Student: The target is a carboxymuconolactone decarboxylase family protein from Alphaproteobacteria, and the site is a mostly helical patch. Its sequence is: MSTPTVPGFGDEPVTPRLGLPDPAHMSAAQRAAYDAIAAGPRGKVEGPLAVWLHSAELAHRAQALGEYCRFGSSLPPRLSELAILVMGAYWQAGFEWRIHAPIAEAAGIAPDIIAAIKRRERPVFVEADAQAVHDLSRELLETRDVAQSTYVLARAALGDRGLVDLVGVLGYYGMISMTIKLFHVNI

The starting design is a 68-residue, three-helix minibinder: MRIETPEEAYDYAREEAEEASEGLSGEEADIAALEAIIRVYEDHPELGVPPARFREQLREWLEELRRR

Structure prediction before any mutation:
């Protein structure tokens, strides 16, 4: 399992291509989206969400999806943060990794497993639900399909709603990761 | 067989499920995979149990498929 590294994964700072719209010149729609994010559980507007404000309607809808995926999902944080780390390693999204690696550790993912995911190695979990989430997420992203065995184990662990919510988390953090990579988001 | 840990049981179950469902599709593939997975965990009762909900969901899903 070998993937070429690109500059900027992890800790290397880069100059952003696009940041928060000028606060003095936000449209009413941009201000409304800003306020909705700041009033929500995130408490502030930064990083990829700040970039999204250049498209106020996108920011408004996407932040609501992210709120569900992060705070309202059927997935316990241990499993959703695991999926987020898989996505961050897949995209080599340094901002996403810096935010979520500590959150994942606090949610119960061991540091050596976090390190393995960063290297895009397959970690071994004692817990079948974590193994299923990791393997499904990784296989789906890398092969654009999943084997029958991978699907059945993940469905058994998560149920139908849990599988759909997993797709939601991966999809949302795909948007986050692409935003980070395109715009060199580091704050 | 040389299955000594819950992690090894998971990987063995995955391999058995894939082999059992090869060439099948739809509910037939699901049934074959589930039967193989359940058989692995029943054959190794001394290994740590997957969470009780996981094992229960495997059997409930298999029973649902068989009733269809």
């Amino acid at each position: 399992m070998s993937t070429p590294t690109v500059p900027g994964f992890g800790d290397e700072p880069v100059t952003p291509r696009l940041g928060l719209p000028d606060p003095a010149h936000m449209s009413a729609a941009q201000r409304a989206a800003y306020d909705a994010i700041a009033a929500g559980p995130r408490g502030k507007v930064e990083g990829p969400l700040a970039v999204w404000l250049h498209s106020a309607e996108l920011a408004h809808r996407a932040q609501a999806l992210g709120e569900y995926c992060r705070f309202g999902s059927s997935l316990p944080p241990r499993l959703s943060e695991l999926a987020i780390l898989v996505m961050g390693a897949y995209w080599q999204a340094g901002f996403e990794w810096r935010i979520h690696a500590p959150i994942a550790e606090a949610a119960g993912i061991a540091p050596d497993i976090i390190a393995a995911i960063k290297r895009r190695e397959r970690p071994v979990f004692v817990e079948a639900d974590a193994q299923a989430v990791h393997d499904l997420s990784r296989e789906l992203l890398e092969t654009r399909d999943v084997a029958q065995s991978t699907y059945v184990l993940a469905r058994a662990a998560l149920g139908d709603r849990g599988l759909v919510d997993l797709v939601g988390v991966l999809g949302y953090y795909g948007m986050i990761s692409m935003t980070i990579k395109l715009f060199h988001v580091n704050i | 067989m040389r299955i000594e840990t819950p992690e090894e049981a998971y990987d063995y179950a995955r391999e058995e499920a894939e082999e059992a469902s090869e060439g099948l599709s739809g509910e037939e593939a699901d049934i074959a995979a589930l039967e193989a997975i359940i058989r692995v965990y029943e054959d190794h009762p001394e290994l740590g149990v997957p969470p009780a909900r996981f094992r229960e969901q495997l059997r409930e899903w298999l029973e649902e498929l068989r009733r269809r």

Tutor: All structures and binding outcomes here are computed, not measured. Each mutant is built on the running best and compared with it.

Student: Binder I37 rests on target V152 and L153, while binder Q57 grazes target A156 and A157. Is binding tighter, looser or the same with I37→Q and Q57→I?

Tutor: Far looser, by prediction. No reliable pose emerges. Glutamine may be too polar for that patch, but either substitution could be responsible.

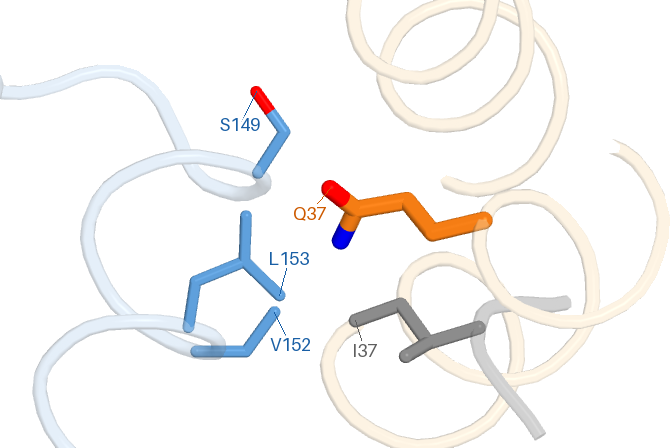
I37→Q beside target S149, V152 and L153, with the old side chain gray, the new orange and target residues blue. The close-ups each come from a single predicted structure, whose polar contacts are dashed; only those that persist from model to model count as bonds in the text.

Student: Binder A33 and L34, in helix 2, both touch target V152. What happens with A33→G and L34→D?

Tutor: Predicted binding deteriorates sharply, leaving no dependable pose. Glycine may weaken the helix, and aspartate brings charge to a nonpolar contact.

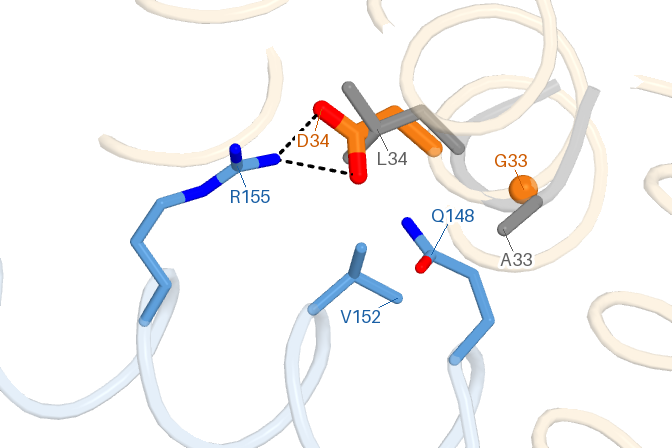
A33→G and L34→D near target Q148, V152 and R155.

Student: In helix 1, binder Y10 contacts target A128, Q131 and L153 and hydrogen-bonds to the A132 backbone. Binder E18 hydrogen-bonds to target S149. Do Y10→H and E18→I favor complex formation?

Tutor: It is computed to be strongly disfavored, with no trustworthy pose. Histidine probably fills less space, and isoleucine's side chain cannot hydrogen-bond.

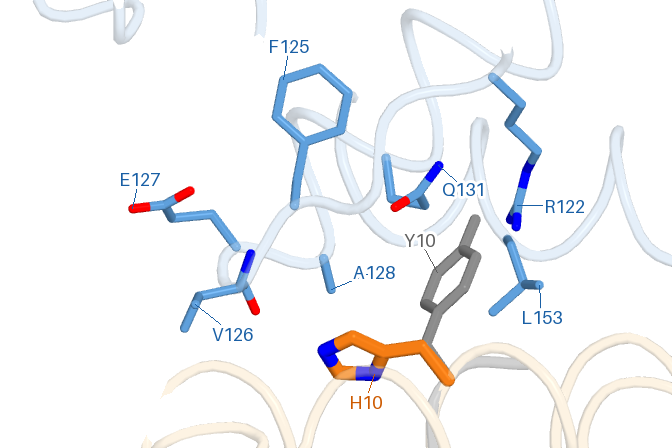
Y10→H, laid onto the earlier pose, near target A128, Q131 and L153.

Student: Binder S21 touches target Q148, and binder L34 meets target V152. Do S21→A and L34→M make the binder stickier?

Tutor: No, less sticky in the model. Alanine only brushes target Q148, which may explain the loss, while methionine still reaches V152.

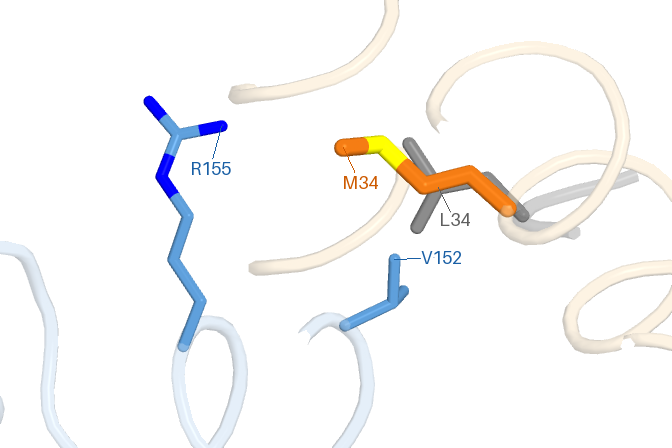
L34→M beside target V152 and R155.

Student: Binder A17 lies against target S149, and binder Q57 skims target A156 and A157. True or false: the mutant with A17→R and Q57→M binds about as well as the running best?

Tutor: False; it is predicted to bind far worse. Its placement is uncertain. Arginine may crowd alanine's small space, though its effect isn't isolated.

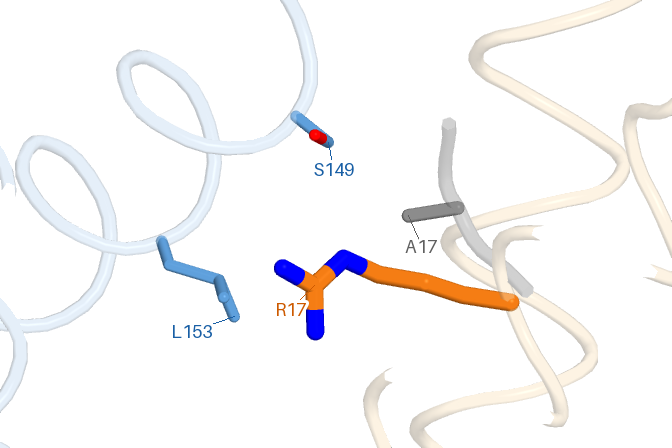
A17→R beside target S149 and L153.

Student: Binder W61, in helix 3, covers target V152 and R155. What is the verdict on W61→E?

Tutor: Much looser predicted binding, without a credible pose. Glutamate could pair with arginine, but apparently cannot replace the ring's broad packing surface.

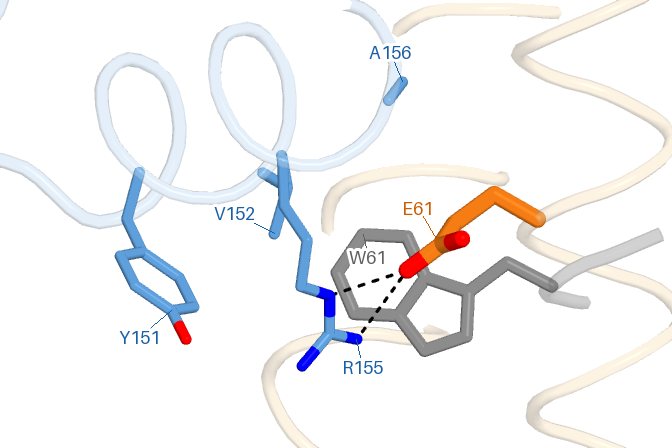
W61→E near target Y151, V152, R155 and A156.

Student: Binder D11 and R14 form salt bridges with target R122 and D135, respectively, and R14 also touches target S149 and L153. What happens with D11→S and R14→L?

Tutor: Binding is expected to deteriorate greatly. No clear pose appears, plausibly because neither new residue can form a salt bridge.

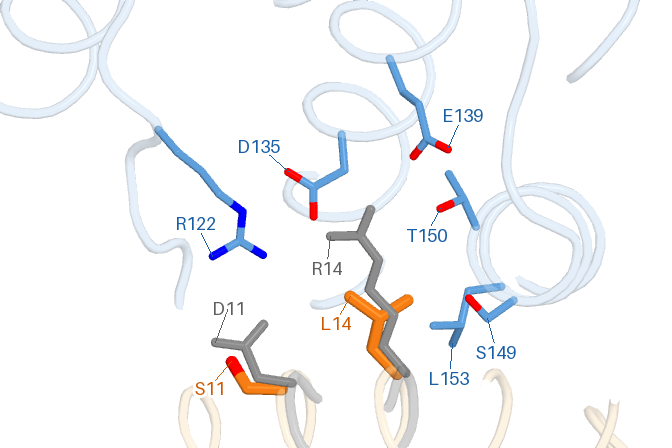
D11→S and R14→L near target R122, D135, S149 and L153.

Student: Binder D30 hydrogen-bonds to target Q148, and P50, in a binder loop, grazes target A128. Is the complex favored by D30→S and P50→I?

Tutor: Disfavored, the model says. Serine keeps the hydrogen bond, and isoleucine makes no lasting contact. The contacts don't clearly explain the loss.

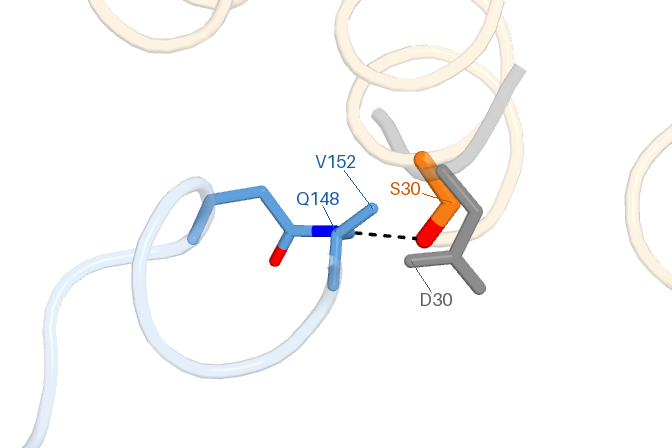
D30→S beside target Q148 and V152.

Student: Does L34→E alone, at the contact with target V152, make the binder stickier?

Tutor: No, far less sticky by prediction, with no reliable pose. As with aspartate, charge probably suits the valine surface poorly.

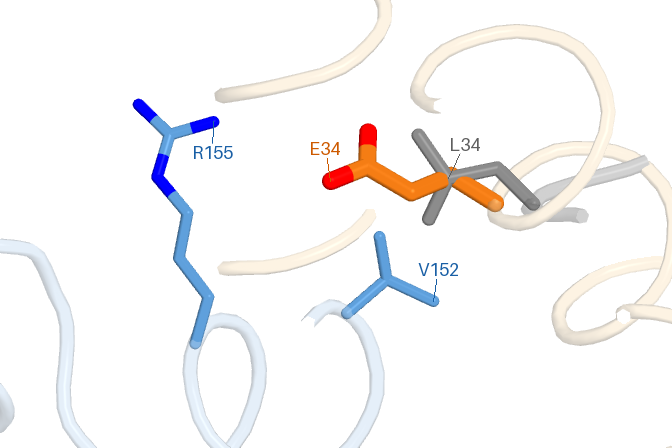
L34→E beside target V152 and R155.

Student: Binder R14 pairs with target D135, and binder W61 covers target V152 and R155. True or false: R14→K with W61→Y leaves binding about equal?

Tutor: False; predicted binding is far better, and this becomes the running best. Lysine bridges both target D135 and E139 and hydrogen-bonds to T150. Tyrosine keeps tryptophan's contacts and adds target A156, while binder Q57 gains a hydrogen bond to the target A157 backbone. Both substitutions may fit better, but neither can take sole credit.

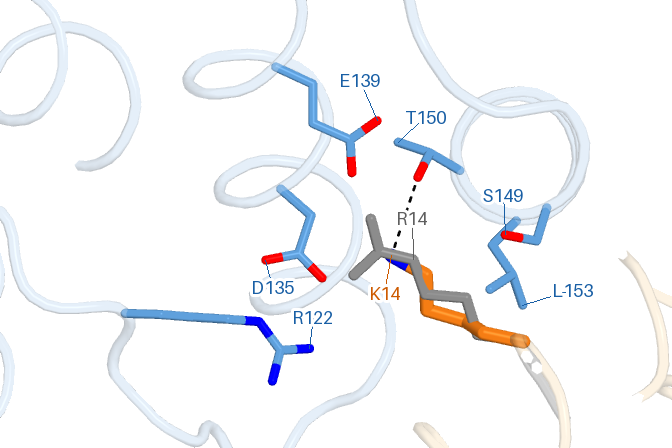
R14→K among target R122, D135, E139 and T150.

Student: Binder F54 now sits against target A128, L153, A156 and A157, and binder L34 against target V152. Tighter, looser or the same with L34→F and F54→D?

Tutor: Far looser, as modelled, with no convincing pose. Aspartate probably fares badly in that nonpolar hollow, and phenylalanine may crowd binder position 34.

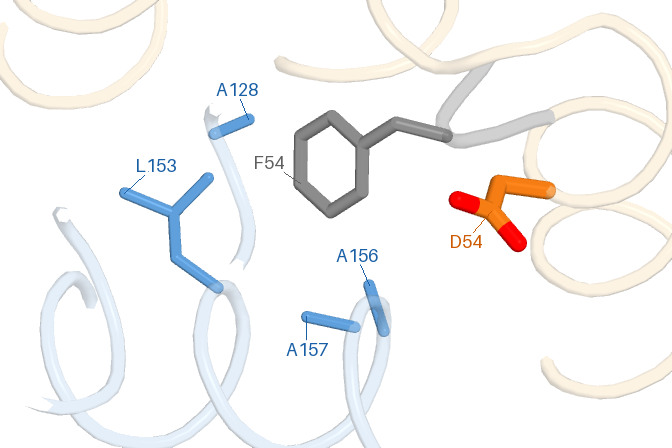
F54→D near target A128, L153, A156 and A157.

Student: Binder L58 touches target A156. What happens to binding with L58→F?

Tutor: It is predicted to fall steeply. The ring reaches target L153, but binder F54 loses that contact, and binder Q57 loses its hold on target A157. The extra bulk seems to displace its neighbors.

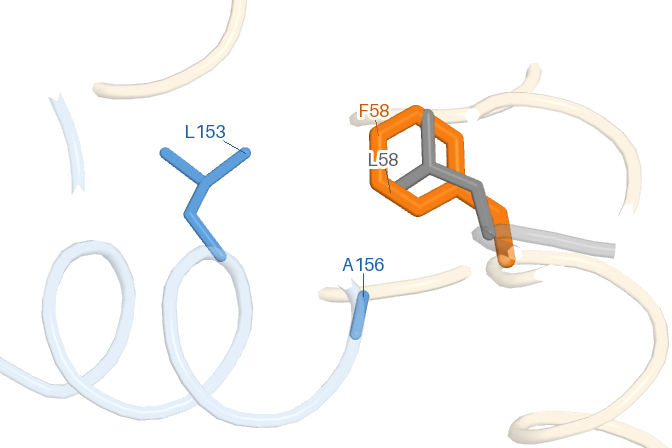
L58→F beside target L153 and A156.

Student: Binder D30 hydrogen-bonds to target Q148 and touches V152, while binder F54 fills the hollow. Do D30→L and F54→A favor the complex?

Tutor: They heavily disfavor it in the prediction. Leucine touches target Y151 and V152 but loses the hydrogen bond, and alanine makes no stable contact. Binder Q57's hydrogen bond also goes. Any of these losses could contribute.

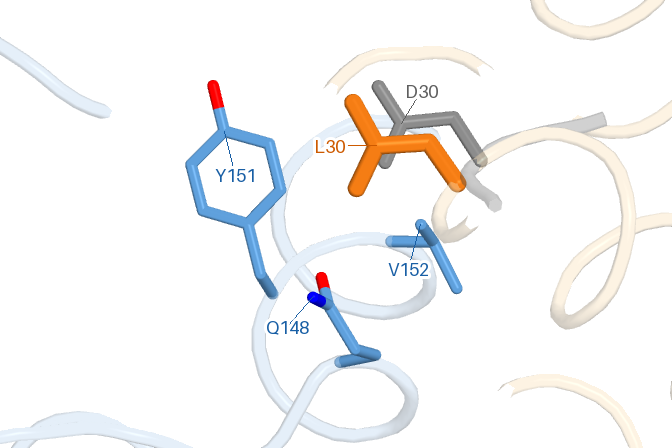
D30→L near target Q148, Y151 and V152.

Student: Binder E64 pairs with target R155 but lies near the like-charged D160. Does E64→R make the binder stickier?

Tutor: No, it is computed to be less sticky. Arginine pairs with target D160 and now sits near R155's positive charge, suggesting the original pairing is worth more.

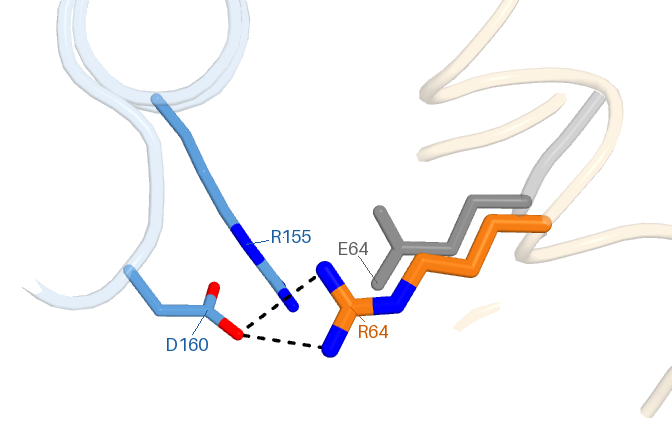
E64→R beside target R155 and D160.

Student: True or false: F54→Y, in the hollow around target L153 and A156, binds about like the running best?

Tutor: False; modelled binding is far worse. The pose shifts, with tyrosine touching target A128 and Q131 and making a backbone-to-backbone hydrogen bond with V126. The hollow may not accommodate a hydroxyl.

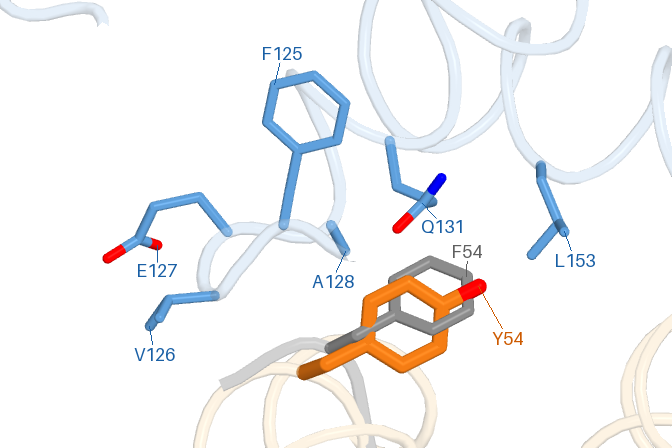
F54→Y, with the old binder laid onto the new pose, near target V126, A128 and Q131.

Student: And the verdict on F54→G, which removes the ring from that same hollow?

Tutor: Looser, by prediction. The pose shifts again, and glycine's backbone bonds to that of target V126. Lost packing probably hurts, though the contacts don't explain why glycine costs less than tyrosine.

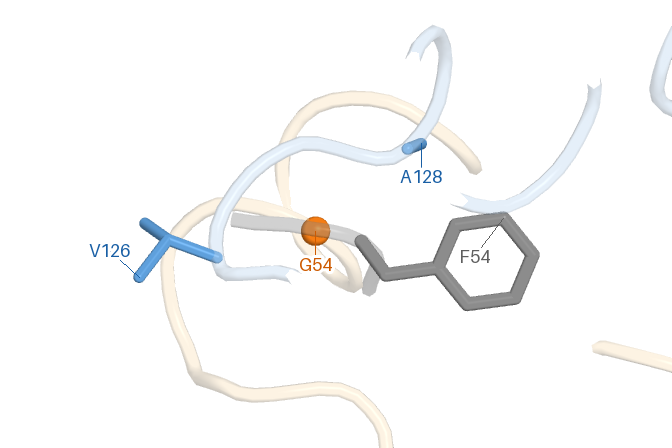
F54→G, with the old binder laid onto the new pose, near target V126 and A128.

Student: Binder E7 rests on V124 in a target loop. What happens with E7→Q?

Tutor: Predicted binding improves, making this the running best. Glutamine still touches target V124, binder A33 regains a contact with target V152, and binder Q57 loses its packing against target A157. A neutral side chain may suit valine better, but the contacts offer no clear explanation.

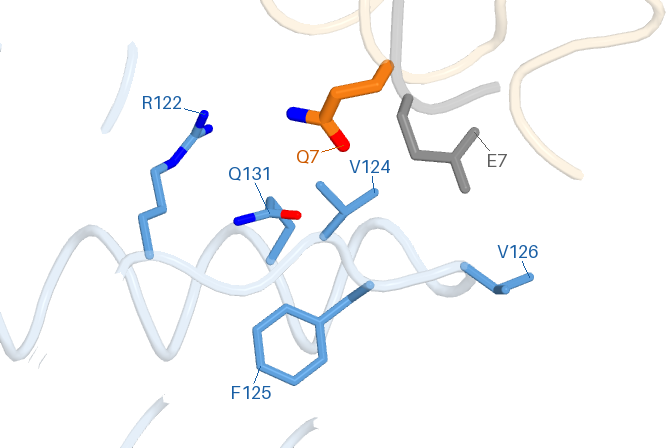
E7→Q near target R122, V124 and V126.

Student: Binder D11 pairs with target R122, and binder Y61 covers target V152, R155 and A156. Is complex formation favored by D11→E and Y61→N?

Tutor: Strongly disfavored, the model predicts. Glutamate keeps the salt bridge, while asparagine trades ring packing for hydrogen bonds to the backbone of target R155 and A156. Binder K14 also loses target D135. Losing the ring is a plausible cause, as with W61→E, but isn't isolated here.

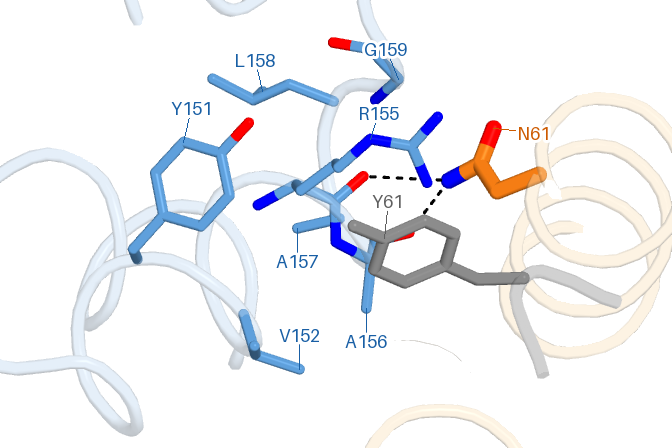
Y61→N near target V152, R155 and A156.

Student: Which design is best overall?

Tutor: The one carrying E7→Q, R14→K and W61→Y, predicted to bind far better than the start: MRIETPQEAYDYAKEEAEEASEGLSGEEADIAALEAIIRVYEDHPELGVPPARFREQLREYLEELRRR

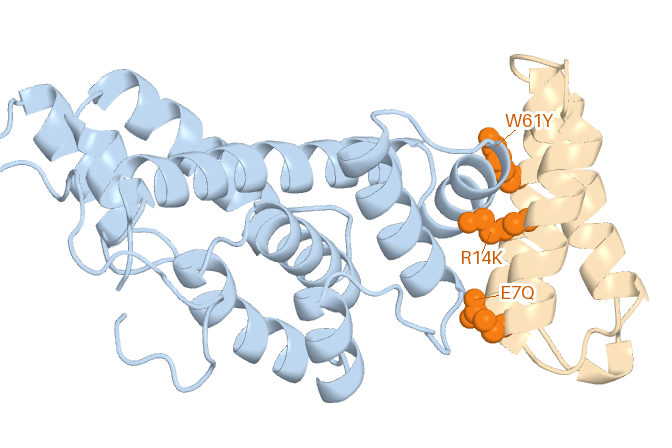
The final complex, with the target pale blue, the binder pale orange and side chains differing from the start as orange spheres.

Student: What does this target want from a binder?

Tutor: The predictions favor closely fitted nonpolar side chains over target V152, L153, A156 and A157: binder L34, I37, F54 and L58, plus an aromatic ring at 61. Around these, they favor keeping the hydrogen bonds of binder Y10, E18 and D30, with neutral glutamine at 7. Binder D11 should face target R122, binder K14 target D135 and E139, and binder E64 target R155. Several of these preferences rest only on paired substitutions.

On the binder, the predictions argue against negative charge at 34, extra bulk at 58, losing the ring at 61, reversing the charge at 64, and replacing F54, even with tyrosine.